# An antibody at the loops and strands of RNase P protein

The starting design was an antibody Fv modelled against the protein component of ribonuclease P from Pseudomonadota.

Target sequence: MVISKKIYHSSYSSIFFDDDSPDLKLKIVVKKKDYSLAVQRNKIKRWIREIFNKNLLNNGYVVVVRSGFLETGFKNISSDFQTALDNFVKGR

Starting design: VH: QVQLVESGGGLVKPGGSLRLSCAASGFTFSSYIMSWVRQAPGKGLEWVGRIRRKANGYTTDYAAPVKGRFTFSRDDSKNTLYLQMSSLKTEDTALYYCTTEPTLLEMSPDSPQYWGQGTLVTVSS VL: DIQMTQSPSSLSASVGDRVTITCRASQSVYELLNWYQQKPGKAPKFLIYAPVGPQGGVPSRFRGSGSGTDFTLTISSLQPEDFATYYCQQIEVLPRTFGQGTKVEIK

Residues marked heavy or light belong to the antibody, numbered sequentially along each chain; all others belong to the target. Every structure and binding outcome here was computed, not measured.

The heavy chain surrounded an acidic loop, with heavy Arg50 and heavy Arg52 forming salt bridges to Asp20. Heavy Leu104 lay against Phe16, and heavy Leu105 sat among Asp18, Ser21, Leu24, Lys27, Gly60 and Val62. The light chain stretched from the target's N-terminus across Phe16 to Lys31 and Arg66. Each candidate was built on the baseline, the best design up to that point.

## Heavy CDR3 and the light-chain loops

In the model, heavy L105D + light E92L + light R96Y appeared to leave the antibody far worse at binding. No reliable pose emerged. An aspartate beside Leu24, Val62 and the already negative Asp18 was a plausible cause, though the light-chain changes could have contributed.

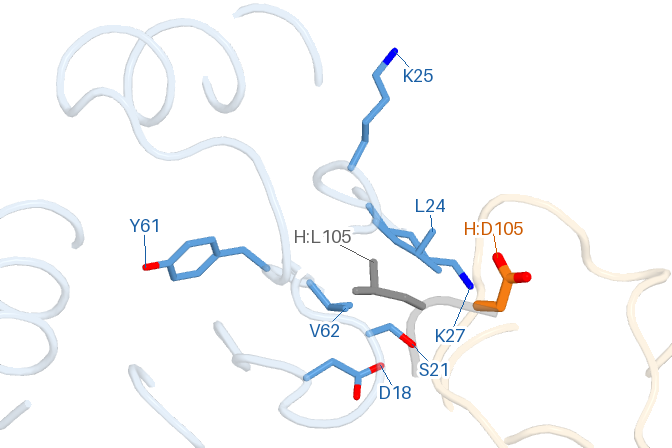
Heavy L105D overlaid on the baseline pose near Asp18, Leu24 and Val62, with the old side chain gray, the new one orange and target residues blue. In every panel, a dashed line is a polar contact in that particular model; the text follows the consensus of the predictions, so the two can differ.

For light Y30F + A50R + G53D, expected binding was weaker than the baseline's. Light Phe30 added a contact with His9, and light Asp53 formed a salt bridge to Lys31. However, light Arg50 lost the alanine's backbone hydrogen bond to Lys31 and put a positive charge beside it, perhaps cancelling those gains.

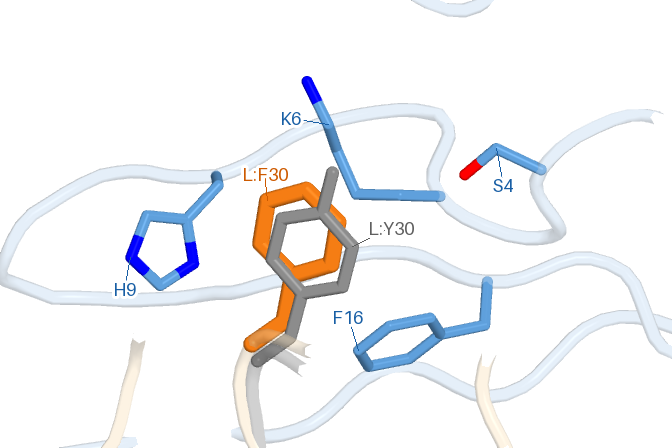
Light Y30F with Lys6, His9 and Phe16.

Heavy N56K + heavy L105K + light E31N was predicted to engage the target far less strongly, and its placement was uncertain. It put a charge into the partly hydrophobic pocket again, while replacing residues that had bonded to Asp20, Ser14 and Arg66.

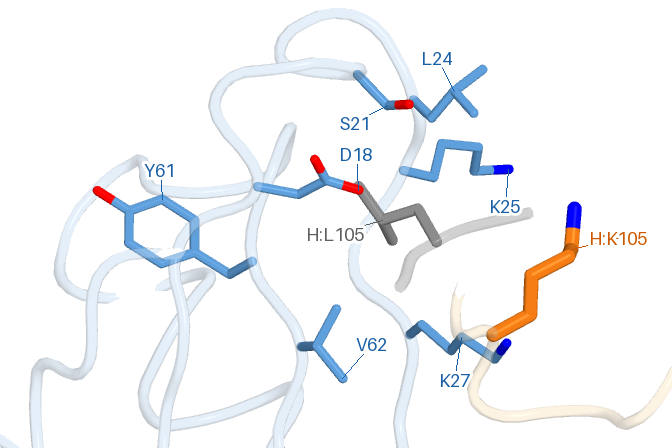
Heavy L105K overlaid on the baseline pose near Asp18, Leu24, Lys27 and Val62.

Heavy L105V + light Y30F + light P51M appeared to improve modelled binding and became the baseline. Heavy Val105 kept most of the leucine's contacts, and light Phe30 reached His9. Where proline had only grazed the target, light Met51 packed against Val62 and Val64 and made a backbone hydrogen bond to Lys31. Covering those valines probably helped, although no change was tested alone.

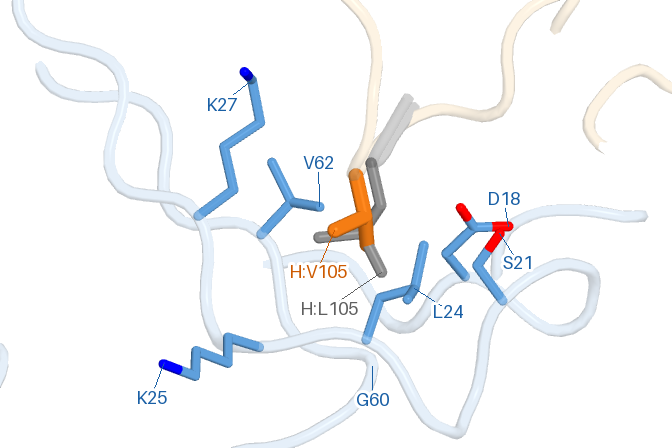
Heavy L105V with Asp18, Ser21, Leu24 and Val62.

With heavy L104F + light A50Y + light E92L, expected binding fell far below the new baseline's. Heavy Phe104 reached Ser4, but light Leu92 lost the glutamate's hydrogen bond to it. Heavy Val105 and light Met51 both left Val62, suggesting that the added bulk disturbed nearby packing.

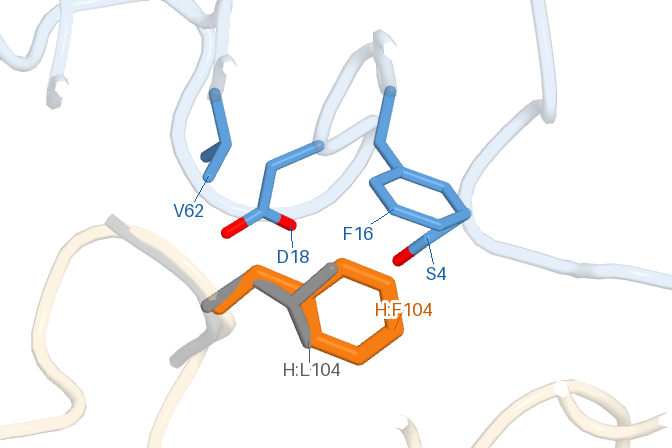
Heavy L104F with Ser4, Phe16, Asp18 and Val62.

## The acidic loop and the neighbouring strands

Heavy I33R + light M51W + light V52Q was predicted to bind far less strongly. Heavy Arg33 gained salt bridges to Asp18 and Asp20 but approached the positive Lys5, and heavy Arg53 and heavy Asn56 each lost a hydrogen bond. The light-chain changes gave up the bond to Lys31 and packing on Val29 and Val62. New salt bridges apparently could not repay all that.

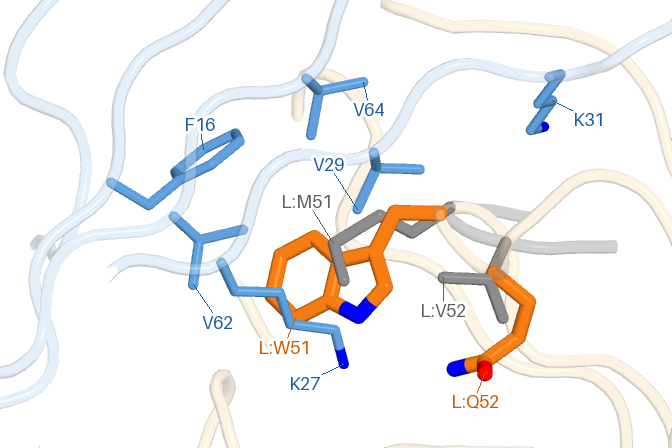
Light M51W + V52Q with Val29, Lys31, Val62 and Val64.

Heavy R50E + R53F + L104I left the antibody far worse at binding in the model, with no dependable pose. Heavy Glu50 would be expected to repel Asp20, and heavy Phe53 lacked the arginine's hydrogen-bonding groups.

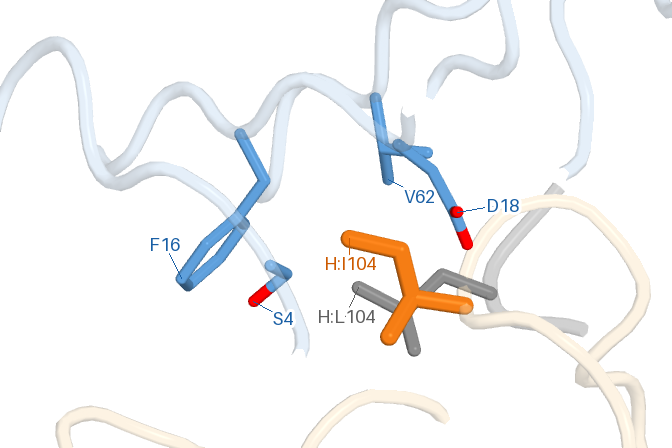
Heavy L104I with Ser4, Phe16, Asp18 and Val62.

For heavy L104Y + heavy V105I + light L32F, expected binding was on par with the baseline, which was retained. Heavy Tyr104 traded Phe16 for Ser4, heavy Ile105 added contacts with Lys27, and light Phe32 stayed on Phe16. These larger, uncharged side chains seemed tolerable together.

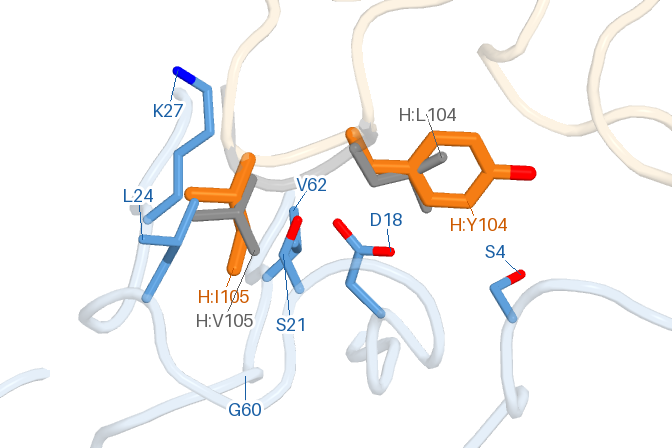
Heavy V105I + L104Y with Ser4, Asp18, Leu24, Lys27 and Val62.

Heavy V105I + light E31Y + light M51S was predicted to engage far less strongly and could not be placed with confidence. Since heavy Ile105 had just been tolerated, the likelier costs were losing light Glu31's salt bridge to Arg66 and light Met51's cover of the valines.

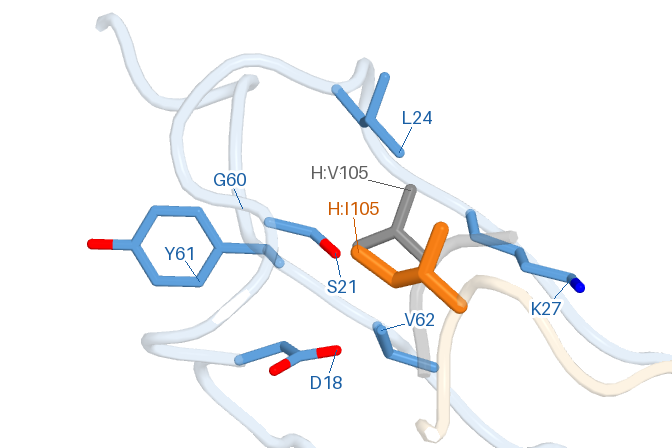
Heavy V105I with Asp18, Leu24, Lys27 and Val62.

Heavy R50K + heavy E106K + light V52S appeared to worsen modelled binding. Heavy Lys50 preserved the Asp20 salt bridge, and heavy Lys106 still touched Leu24. Light Ser52, however, lost the packing on Val29, and two heavy-chain hydrogen bonds to Ser21 disappeared, either of which might have mattered.

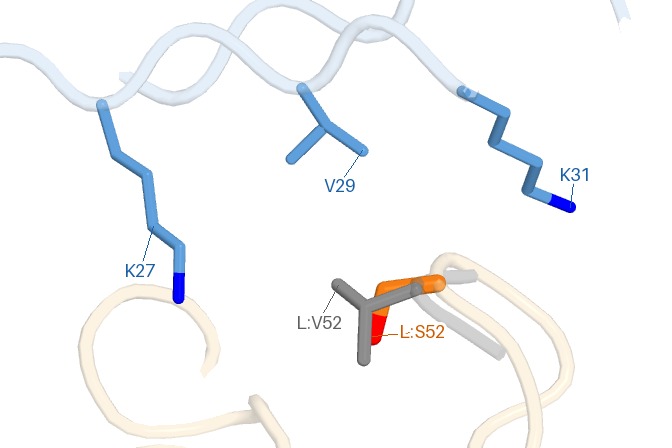
Light V52S with Lys27, Val29 and Lys31.

## The N-terminal segment and the loop's edges

For heavy L104F + light E92L + light R96Y, expected binding was weaker than the baseline's. Light Tyr96 exchanged packing on Ile3 for a hydrogen bond to Lys5. Meanwhile heavy Phe104 left Phe16 for Lys5, and light Leu92 again lost the bond to Ser4.

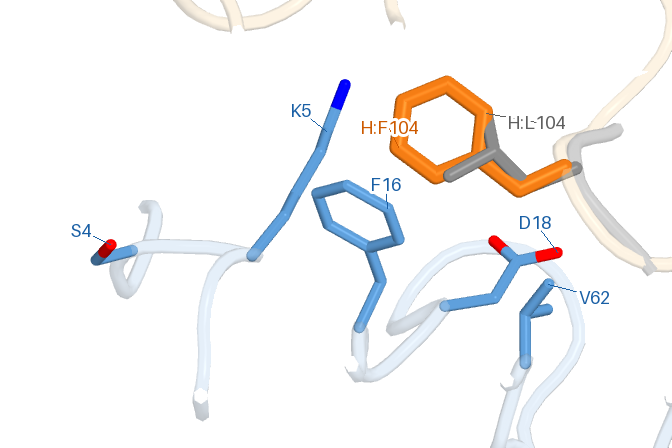
Heavy L104F with Ser4, Lys5, Phe16 and Asp18.

Heavy R50Y + light L32F + light L94V was predicted to bind far less strongly. Both light-chain positions kept their contacts. Heavy Tyr50 offered Asp20 a hydrogen bond in place of a salt bridge, and heavy Asn56 lost its bond to that residue's backbone, pointing to a looser hold on the loop.

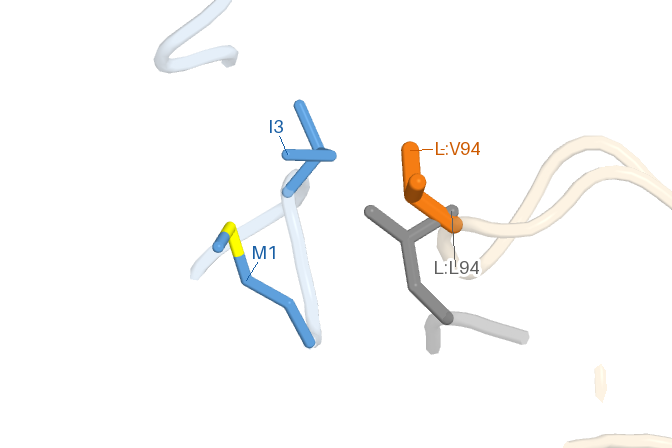
Light L94V with Met1 and Ile3.

In the model, heavy L104R + heavy V105L + light A50S left the antibody worse at binding. Heavy Arg104 bonded to Ser4 and Lys27 but stopped packing on Phe16 and Asp18. Heavy Leu105 regained Lys27, and light Ser50 kept its bond to Lys31. The contacts did not clearly explain the decline, since heavy Tyr104 had also left Phe16 without a net penalty.

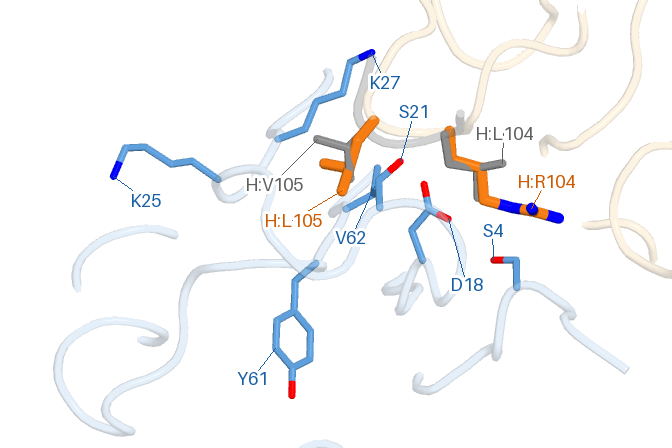
Heavy V105L + L104R with Ser4, Asp18, Lys27 and Val62.

With heavy I33L + R53G + S108Y, expected binding was far weaker, and no convincing pose was found. Heavy Gly53 removed a side chain that had bonded to Asp20 and Ser21. The reshaped contact with Asp20 or the new bulk near Lys27 may also have hurt.

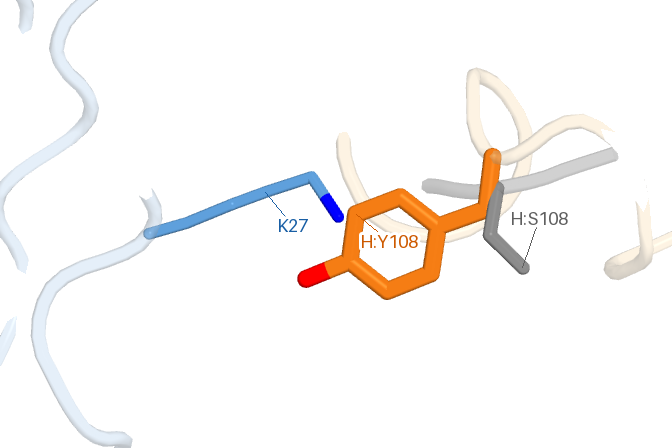
Heavy S108Y overlaid on the baseline pose beside Lys27.

Heavy A55K + light F30Y + light R96Y was predicted to engage the target far more strongly and became the baseline. Heavy Lys55 formed a salt bridge to Asp23, where alanine had made no lasting contact, and light Tyr30 kept the phenylalanine's partners. Light Tyr96 bonded to Lys5, which also packed against heavy Leu104 and light Leu32. Removing a positive charge near that lysine made chemical sense, but light R96Y had appeared in two weaker candidates, so any benefit seemed to depend on its company.

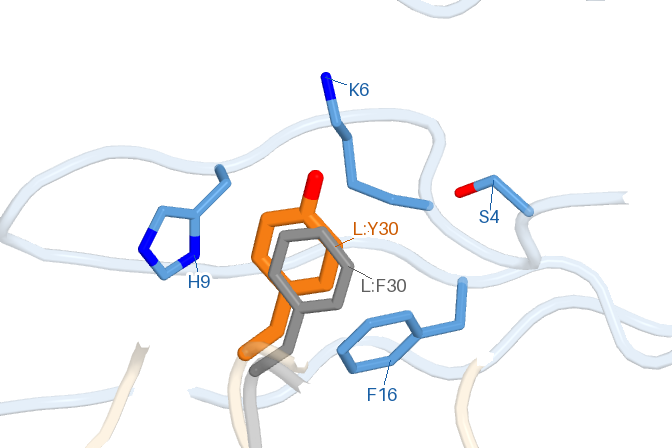
Light F30Y with Lys6, His9 and Phe16.

Heavy L104I + light G53A + light L94F appeared to make modelled binding far worse. Heavy Ile104 added packing on Val62, but its backbone hydrogen bond moved from Asp18 to Lys27. Neither new light-chain residue held a steady contact, and light Ala50 lost its bond to Lys31. Small backbone shifts may have outweighed the extra packing.

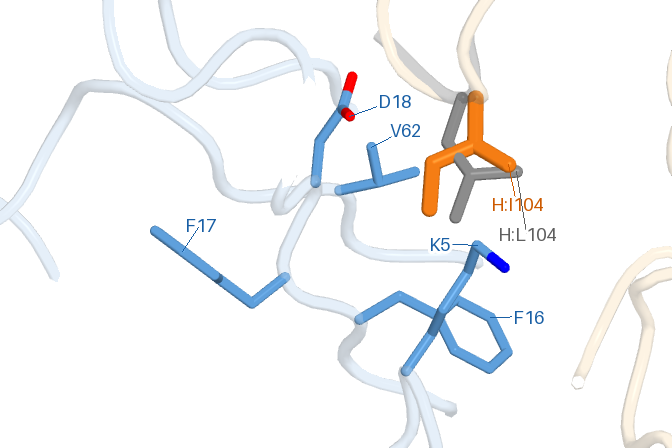
Heavy L104I with Lys5, Phe16, Asp18 and Val62.

## The interface as a whole

The best design carried heavy A55K + heavy L105V + light P51M + light R96Y, with light Tyr30 restored. It was predicted to bind far better than the start, in a confidently modelled pose.

Final design: VH: QVQLVESGGGLVKPGGSLRLSCAASGFTFSSYIMSWVRQAPGKGLEWVGRIRRKKNGYTTDYAAPVKGRFTFSRDDSKNTLYLQMSSLKTEDTALYYCTTEPTLVEMSPDSPQYWGQGTLVTVSS VL: DIQMTQSPSSLSASVGDRVTITCRASQSVYELLNWYQQKPGKAPKFLIYAMVGPQGGVPSRFRGSGSGTDFTLTISSLQPEDFATYYCQQIEVLPYTFGQGTKVEIK

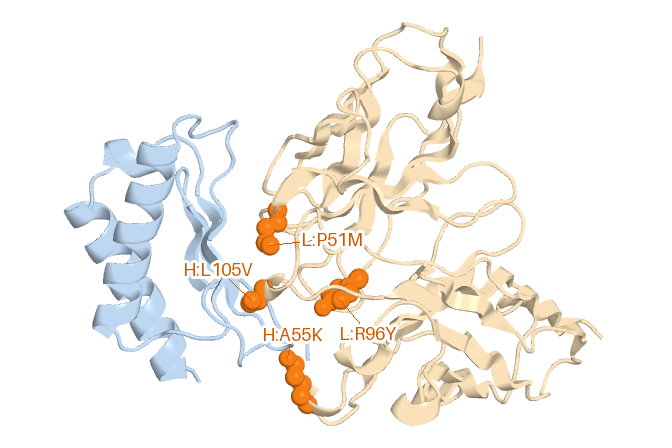
The final complex, with the target pale blue, the antibody pale orange and side chains that differ from the start shown as orange spheres.

Because changes came in groups, the preferences at single positions remained inferences. At the acidic loop, the predictions favored positive charges and hydrogen-bond donors: heavy Arg50, Arg52, Arg53 and Asn56 around Asp20, and heavy Lys55 facing Asp23. Beside it, they favored leucine at heavy 104 over Phe16 and an aliphatic residue such as valine at heavy 105 near Leu24.

On the light chain, they favored Met51 and Val52 against the target's strand valines, a small residue at light 50, and an aromatic ring at light 30. Light Glu31 suited Arg66, while light Glu92 and light Tyr96 suited Ser4 and Lys5.

The predictions argued against charge at heavy 105, against removing the arginines around Asp20 or those two light-chain glutamates, and against accepting a new salt bridge at the cost of established packing and backbone hydrogen bonds.